# Designing a minibinder against archease from Perkinsus olseni

The target is protein archease from Perkinsus olseni.

Target sequence: MSQEHFELPSDVNRERKWEYLDHPADVIIHAWGRDYKEALENSGEALTGYMTEITEVNPVLKEPFSLIPVAICITGWLHLIRNRYKFLEELLFLFYERDSFLTRCVRIERLDLKQGAIDAHVYGEHMDLSRHEQGTEIKAITLHGMEIDEGEDGGNRCDIHFLIDI

Starting binder sequence: MLSAEELIRLYDELARYSLRVKAAGKEDPSLARYGDDLYYAVNRFGVGILDYLTDNPEVKEQGARLIEETAREIRRLLQ

Modelled complex:
């Protein structure tokens, strides 16, 4: 018996574009990209990188990932914050509620900011303690302190900052 | 239920306070559990508000329940 194989994203090993910053209460993740889509993707990979060594996570499983759209924006900025929070929390949920699934990368195929829709795939594998070191546990994604910086020079860079509760 | 504006204002005040207490808990172990619990509850309270403010009836109901649950926990922690 054989299973269908899938093609890996051509950029699964893209340059890492995130860092961890000190905060008096917790830890700030700073992730960036060429646009908001890429910044979100990198912010998701940053979560895995905090919990383990991400280079040891093999992209051998592919799973669909979607946020159910909410038809009306509640207010502009709040809607964007809710969308980003739900994206990050779902990735964390995969780890805690889906047999310790470690996301090697996430690739967004549809991003509709007006409807809050995100359709993507996650690539990764389930945690194997003989191969994956246990880093710091992330208890939650934190709402307060979430920021977007869309870049000053024509929007050719997007930066995301958010707190994680450790 | 409070109005949207009142809920957001309350969340903002609680979030500012919980950040200070959580930071204090890093320096004073006797406050660590309290700070962690308050910070976590307030964050979930905010999530409840965001869900409550949507136009999807099922999501809105989930938000209302989360607001009520976390409000009780926050009140217990603050007494």
């Amino acid at each position: 018996m054989s299973q269908e194989h899938f093609e890996l994203p051509s950029d699964v090993n893209r340059e890492r574009k995130w860092e961890y910053l000190d905060h008096p209460a917790d830890v700030i993740i700073h992730a960036w990209g060429r646009d908001y889509k890429e910044a979100l993707e990198n912010s998701g990979e940053a979560l895995t990188g905090y919990m383990t060594e991400i280079t040891e996570v093999n992209p051998v499983l592919k799973e669909p990932f979607s946020l159910i759209p909410v038809a009306i924006c509640i207010t502009g900025w709040l809607h964007l914050i809710r969308n980003r929070y739900k994206f990050l929390e779902e990735l964390l949920f995969l780890f805690y509620e889906r047999d310790s699934f470690l996301t090697r990368c996430v690739r967004i195929e549809r991003l509709d900011l007006k409807q809050g829709a995100i359709d993507a795939h996650v690539y990764g594998e389930h945690m194997d303690l003989s191969r994956h070191e246990q880093g710091t546990e992330i208890k939650a994604i934190t709402l307060h302190g979430m920021e977007i910086d869309e870049g000053e020079d024509g929007g050719n860079r997007c930066d995301i900052h958010f707190l994680i509760d450790i | 239920m409070l109005s949207a504006e009142e809920l957001i204002r309350l969340y903002d005040e609680l979030a500012r306070y919980s950040l200070r207490v959580k930071a204090a808990g890093k320096e004073d172990p006797s406050l660590a559990r309290y700070g962690d619990d308050l910070y976590y509850a307030v964050n979930r309270f905010g999530v409840g508000i965001l869900d409550y403010l949507t136009d999807n009836p099922e999501v809105k109901e989930q938000g209302a329940r989360l607001i009520e649950e976390t409000a009780r926990e926050i009140r217990r922690l603050l007494q």

All structures and effects described here are computed, with each outcome coming from a comparison of predicted interfaces rather than from an experiment.

## 1. L50D

The binder's L50, in helix 2, packs against target L78, R82 and L143. With L50D, predicted binding is weaker, so the starting design remains the incumbent. The aspartate forms a salt bridge with R82 but no longer reaches either leucine. The new charge pair probably cannot repay the loss of nonpolar packing.

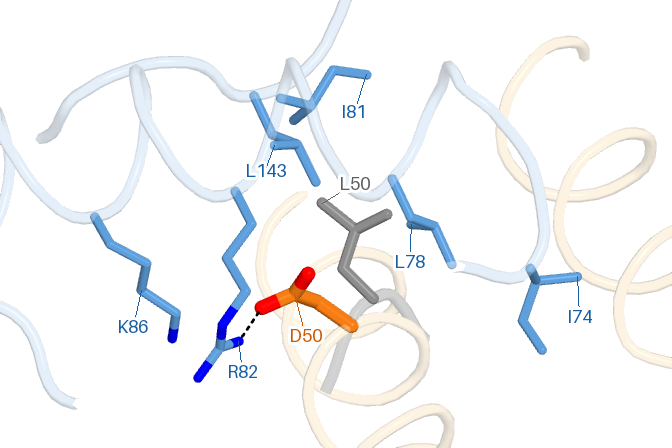
L50D near target L78, R82 and L143, with the old side chain in gray, the new one in orange and target residues in blue. These views use one predicted model apiece and draw its polar contacts as dashes; some don't hold up in repeat predictions, and the text doesn't count them.

## 2. A23I

A23, in the binder's first helix, rests against target P24 and A25. A23I is predicted to stabilize the complex and becomes the incumbent. The isoleucine packs on P24 alone, while at the other end of the interface binder N56 picks up target V70. A larger nonpolar side chain may cover the proline ring better, though the contacts alone do not establish why it helps.

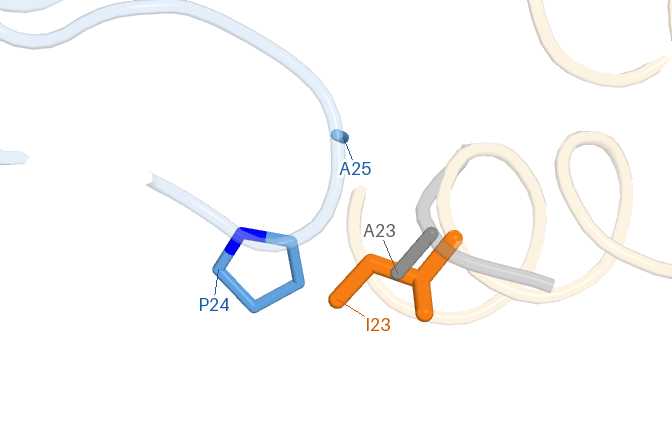
A23I beside target P24 and A25.

## 3. K22R

Binder K22 packs on target A25 and D26 and forms salt bridges with D26 and D165, close to the target's positively charged K139. Predicted binding is weaker with K22R, and the lysine stays. Arginine keeps the salt bridges but stops packing on D26. The binder also loses the hydrogen bond from K26 to the target's A25 backbone, and the contact of Y40 with target A140. The bulkier guanidinium group may fit less well despite carrying the same charge.

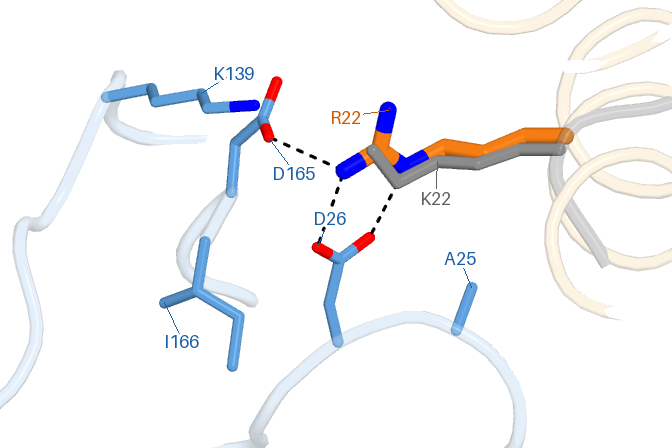
K22R among target A25, D26, K139 and D165.

## 4. K22Q+L50V+L53F

This candidate changes the salt-bridging K22, the L50 that lies on target L78, R82 and L143, and L53, which packs on target I74 and makes a backbone hydrogen bond with C73. Predicted binding is much weaker, and the incumbent stands. The binder cannot be placed with confidence, so there are no new contacts to read. Losing the charge at 22, shortening 50 or enlarging 53 could each contribute.

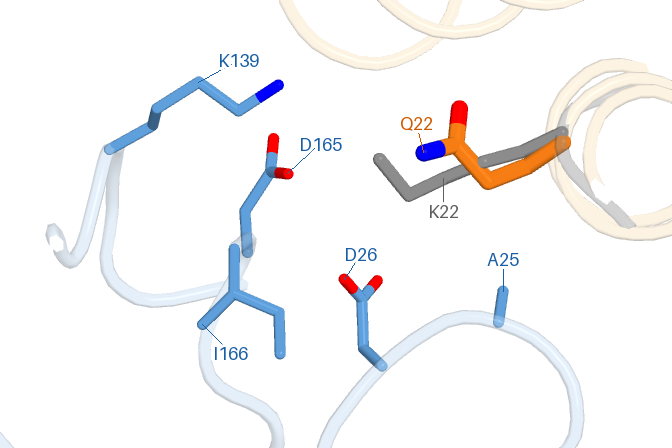
K22Q near target A25, D26 and D165, with the variant laid onto the earlier design's pose.

## 5. D51E

The binder's D51, in helix 2, forms salt bridges with target R82 and K86. D51E is predicted to destabilize the complex greatly and is dropped. Glutamate retains both partners, and the only contact lost is the distant packing of binder K22 on target D26. That hardly explains so large an effect, although the longer side chain might hold the same charge pairs in poorer geometry.

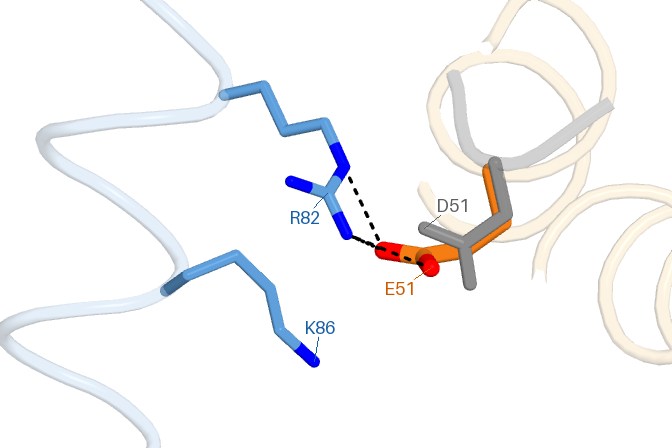
D51E facing target R82 and K86.

## 6. I23E+N43R+T54S

In the incumbent, I23 covers target P24, and T54, in the loop after helix 2, packs on target V70 and R82. Binder N43 lies against target T142 and hydrogen bonds to the backbone of I141 and L143. Together the substitutions make predicted binding much weaker, and none is kept.

The binder shifts position. Its R43 now meets target W77, E147 and D149, E23 has no lasting contact, S54 only grazes target Y85, and K22 leaves target A25 and D26. Arginine probably cannot reproduce the short-range backbone bonds of asparagine, but the other substitutions may share the blame.

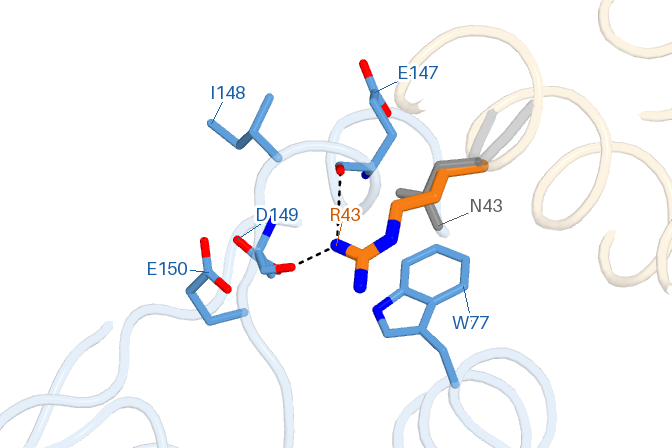
N43R near target W77, E147 and D149, with the old binder laid onto the new pose.

## 7. A15E+K26R+D51E

Binder A15 touches target H144, K26 packs on target A25 and bonds to its backbone, and D51 pairs with target R82 and K86. This combination is predicted to destabilize the complex substantially, leaving the incumbent in place. E15 gains a hydrogen bond to H144 and R26 extends to target P24, but E51 loses K86, and binder Y11 loses its bond to the H144 backbone. Since D51E is costly by itself, this candidate says little about the other two substitutions.

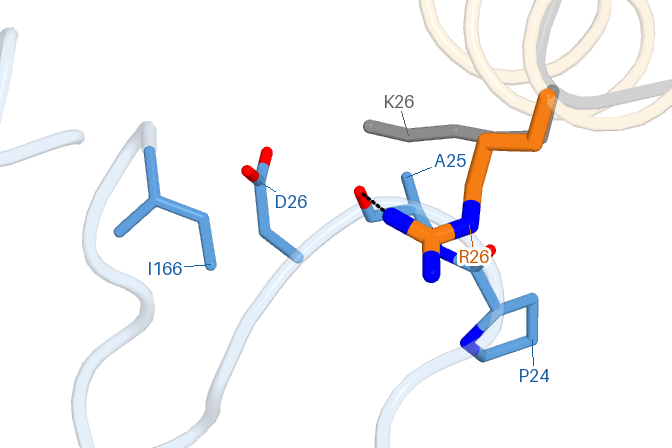
K26R alongside target P24, A25 and D26.

## 8. Y11F+A15V+D55F

The binder's Y11 hydrogen bonds to the backbone of target H144, and A15 packs on the same histidine. In the binder's loop, D55 bonds to the target's A71 backbone through both its main chain and its side chain. Predicted binding is far weaker, and the candidate is set aside.

F11 packs on target L143, V15 stays on H144, and F55 spreads over target A71, I72 and C73, but neither phenylalanine can make the side-chain hydrogen bond of its predecessor. The binder's K22 and D36 also lose their salt bridges to target D26 and K139, respectively. Added nonpolar contact seems a poor trade for these polar interactions.

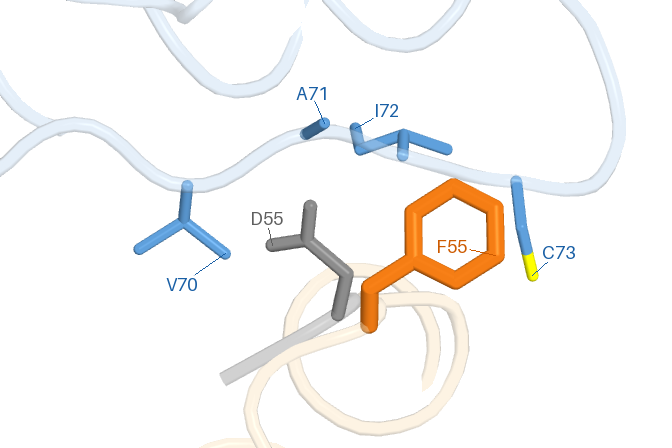
D55F against target A71, I72 and C73.

## 9. L19D

L19, in the binder's first helix, only brushes target H23, A25 and H144. L19D strengthens predicted binding and is carried forward. The aspartate settles against H144, and binder K22 no longer sits close to the like charge of target K139. A short carboxylate plausibly suits the polar histidine better than a loosely engaged leucine does, and it may also help position the lysine a turn away.

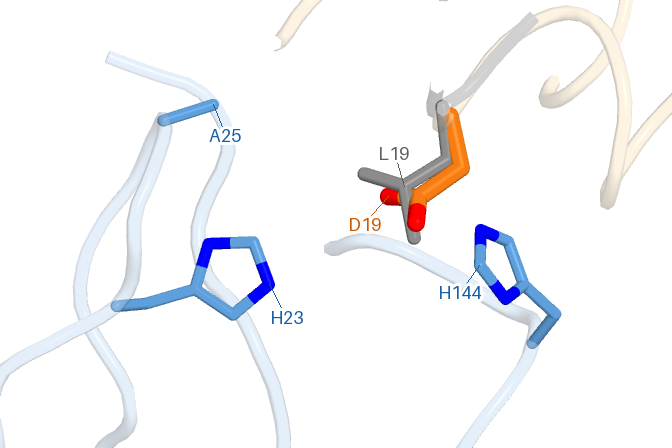
L19D near target H23, A25 and H144.

## 10. L50Y+L66E+L78I

Binder L50 still lies on target L78, R82 and L143, whereas the binder's own L66 and L78, in helix 3, have no persistent contact with the target. The three substitutions together are predicted to stabilize the complex, and all enter the incumbent.

Y50 keeps the leucine's partners and adds target I72 and I81. Nearby, binder R44 gains a hydrogen bond to target Y85 and a salt bridge to E89. The aromatic ring probably fills this largely nonpolar patch more completely, which would fit the cost of aspartate here. E66 and I78 remain off the interface, but indirect effects are possible, so the tyrosine cannot be given sole credit.

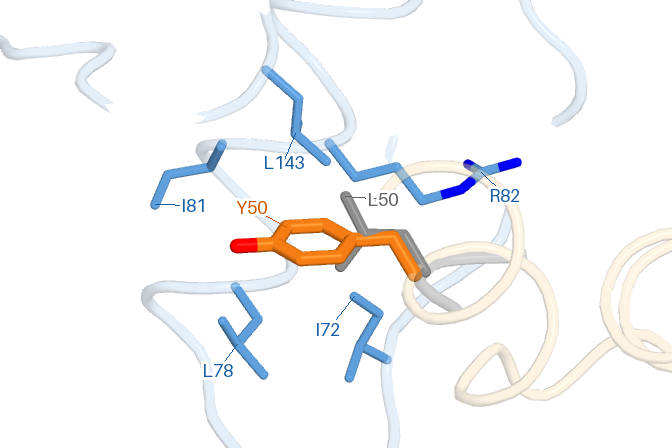
L50Y among target I72, L78, I81, R82 and L143.

## 11. T54F

The binder's T54 sits against target V70 and R82. With T54F, predicted binding becomes much weaker, so threonine is retained. The phenylalanine keeps those contacts and adds target H79, but its neighbor, binder D55, loses its hydrogen bonds to the target's A71 backbone. The ring likely pushes the binder's loop out of its close backbone pairing.

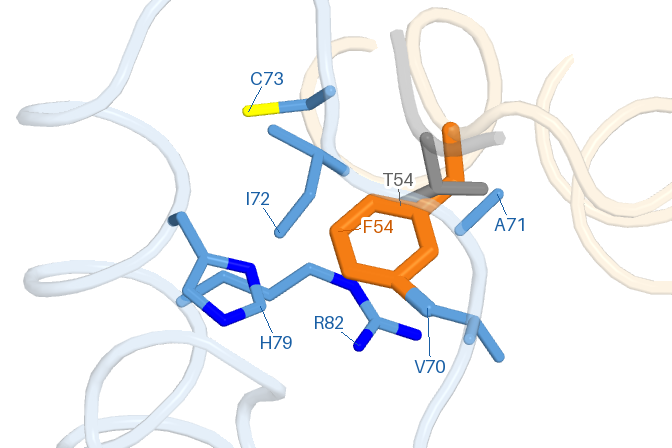
T54F near target V70, A71, H79 and R82.

## 12. D55K

Binder D55 packs on target A71 and bonds to its backbone through main chain and side chain. D55K is predicted to destabilize the complex markedly and is not adopted. Lysine preserves the main-chain bond and reaches target I72 and C73, but the side-chain bond disappears, as it does with phenylalanine. This suggests that a short hydrogen-bond acceptor matters more here than extra surface contact.

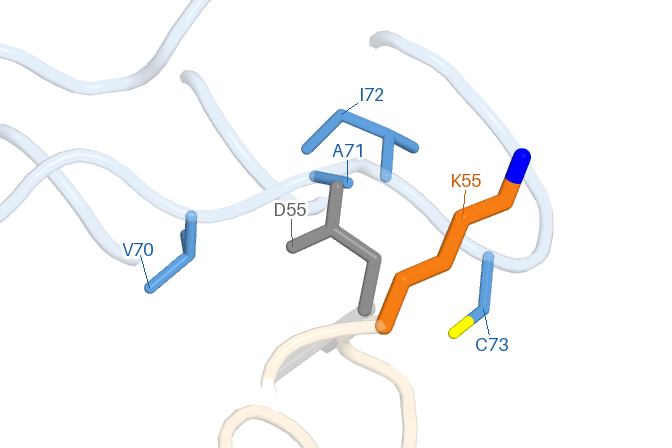
D55K along target A71, I72 and C73.

## 13. Y40L+N43S+N56T

Binder Y40 packs on target A140, N43 bonds to the backbone of target I141 and L143, and N56 touches target V70. Predicted binding is far weaker with this candidate, and the incumbent is unchanged. No reliable placement of the binder emerges. Serine may be too short to make the asparagine's backbone bonds, but that effect cannot be separated from those at 40 and 56.

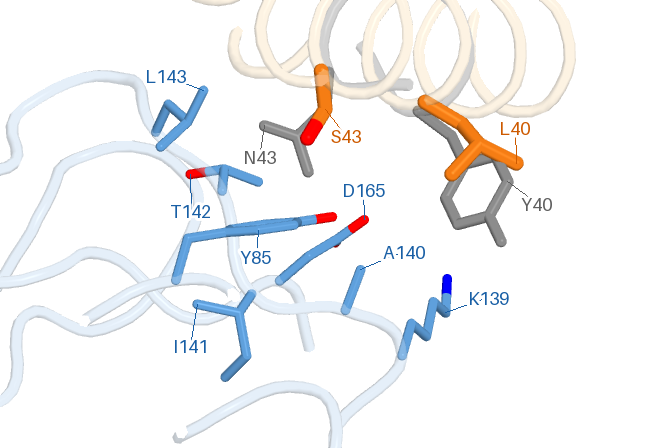
N43S and Y40L near target A140, I141, T142 and L143.

## 14. S30H

S30, in the binder's second helix, makes no sustained contact with the target. S30H leaves predicted binding essentially unchanged, and the incumbent keeps its serine. The histidine does not engage the target either, which probably explains why the substitution matters so little.

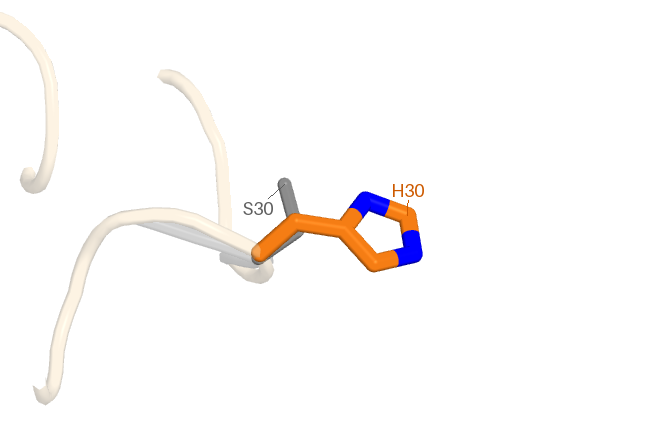
S30H, with no target residue close enough to be drawn.

## 15. K22R+V47Y+T54S

Binder K22 pairs with target D26 and D165, V47 packs on target Y85 and L143, and T54 lies against target V70 and R82. The combination is predicted to destabilize the complex severely and is discarded. The binder's position is too uncertain to assign contacts. K22R is already unfavorable alone, and a tyrosine crowding the valine's place or the loss of threonine's methyl group could add to the cost.

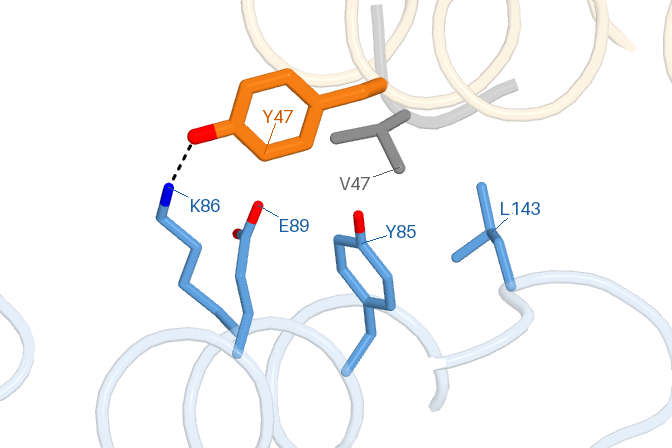
V47Y near target Y85, K86, E89 and L143.

## The final design and what the target asks for

The best design is candidate 10, which carries L19D+A23I+L50Y+L66E+L78I relative to the start. Its predicted binding is much stronger than the starting design's, and its interface is modelled with confidence.

Final binder sequence: MLSAEELIRLYDELARYSDRVKIAGKEDPSLARYGDDLYYAVNRFGVGIYDYLTDNPEVKEQGAREIEETAREIRRLIQ

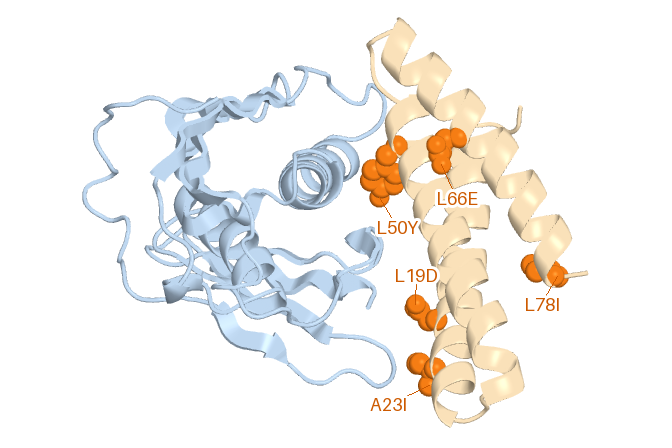
The final complex, with the target in pale blue, the binder in pale orange and side chains that differ from the start as orange spheres.

Along the binder's first helix, the predictions favor isoleucine at 23 against target P24, lysine at 22 for target D26 and D165, and aspartate at 19, which in the final design hydrogen bonds to target H144. Binder Y11 bonds to that histidine's backbone.

In helix 2, they favor a large, mostly nonpolar side chain at 50, with tyrosine covering target I72, L78, I81 and L143, and aspartate at 51 for target R82 and K86. Binder N43 bonds to the backbone of target I141 and L143, and V47 packs on target Y85 and L143. Both look worth keeping, although neither was changed alone. In the following loop, a compact threonine at 54 and aspartate at 55 appear to preserve the pairing with the target's A71 backbone.

The predictions argue against a charge at 50, a bulky ring at 54, and longer versions of the charged residues at 22 and 51. They also disfavor giving up hydrogen bonds to the target's backbone in exchange for more packing.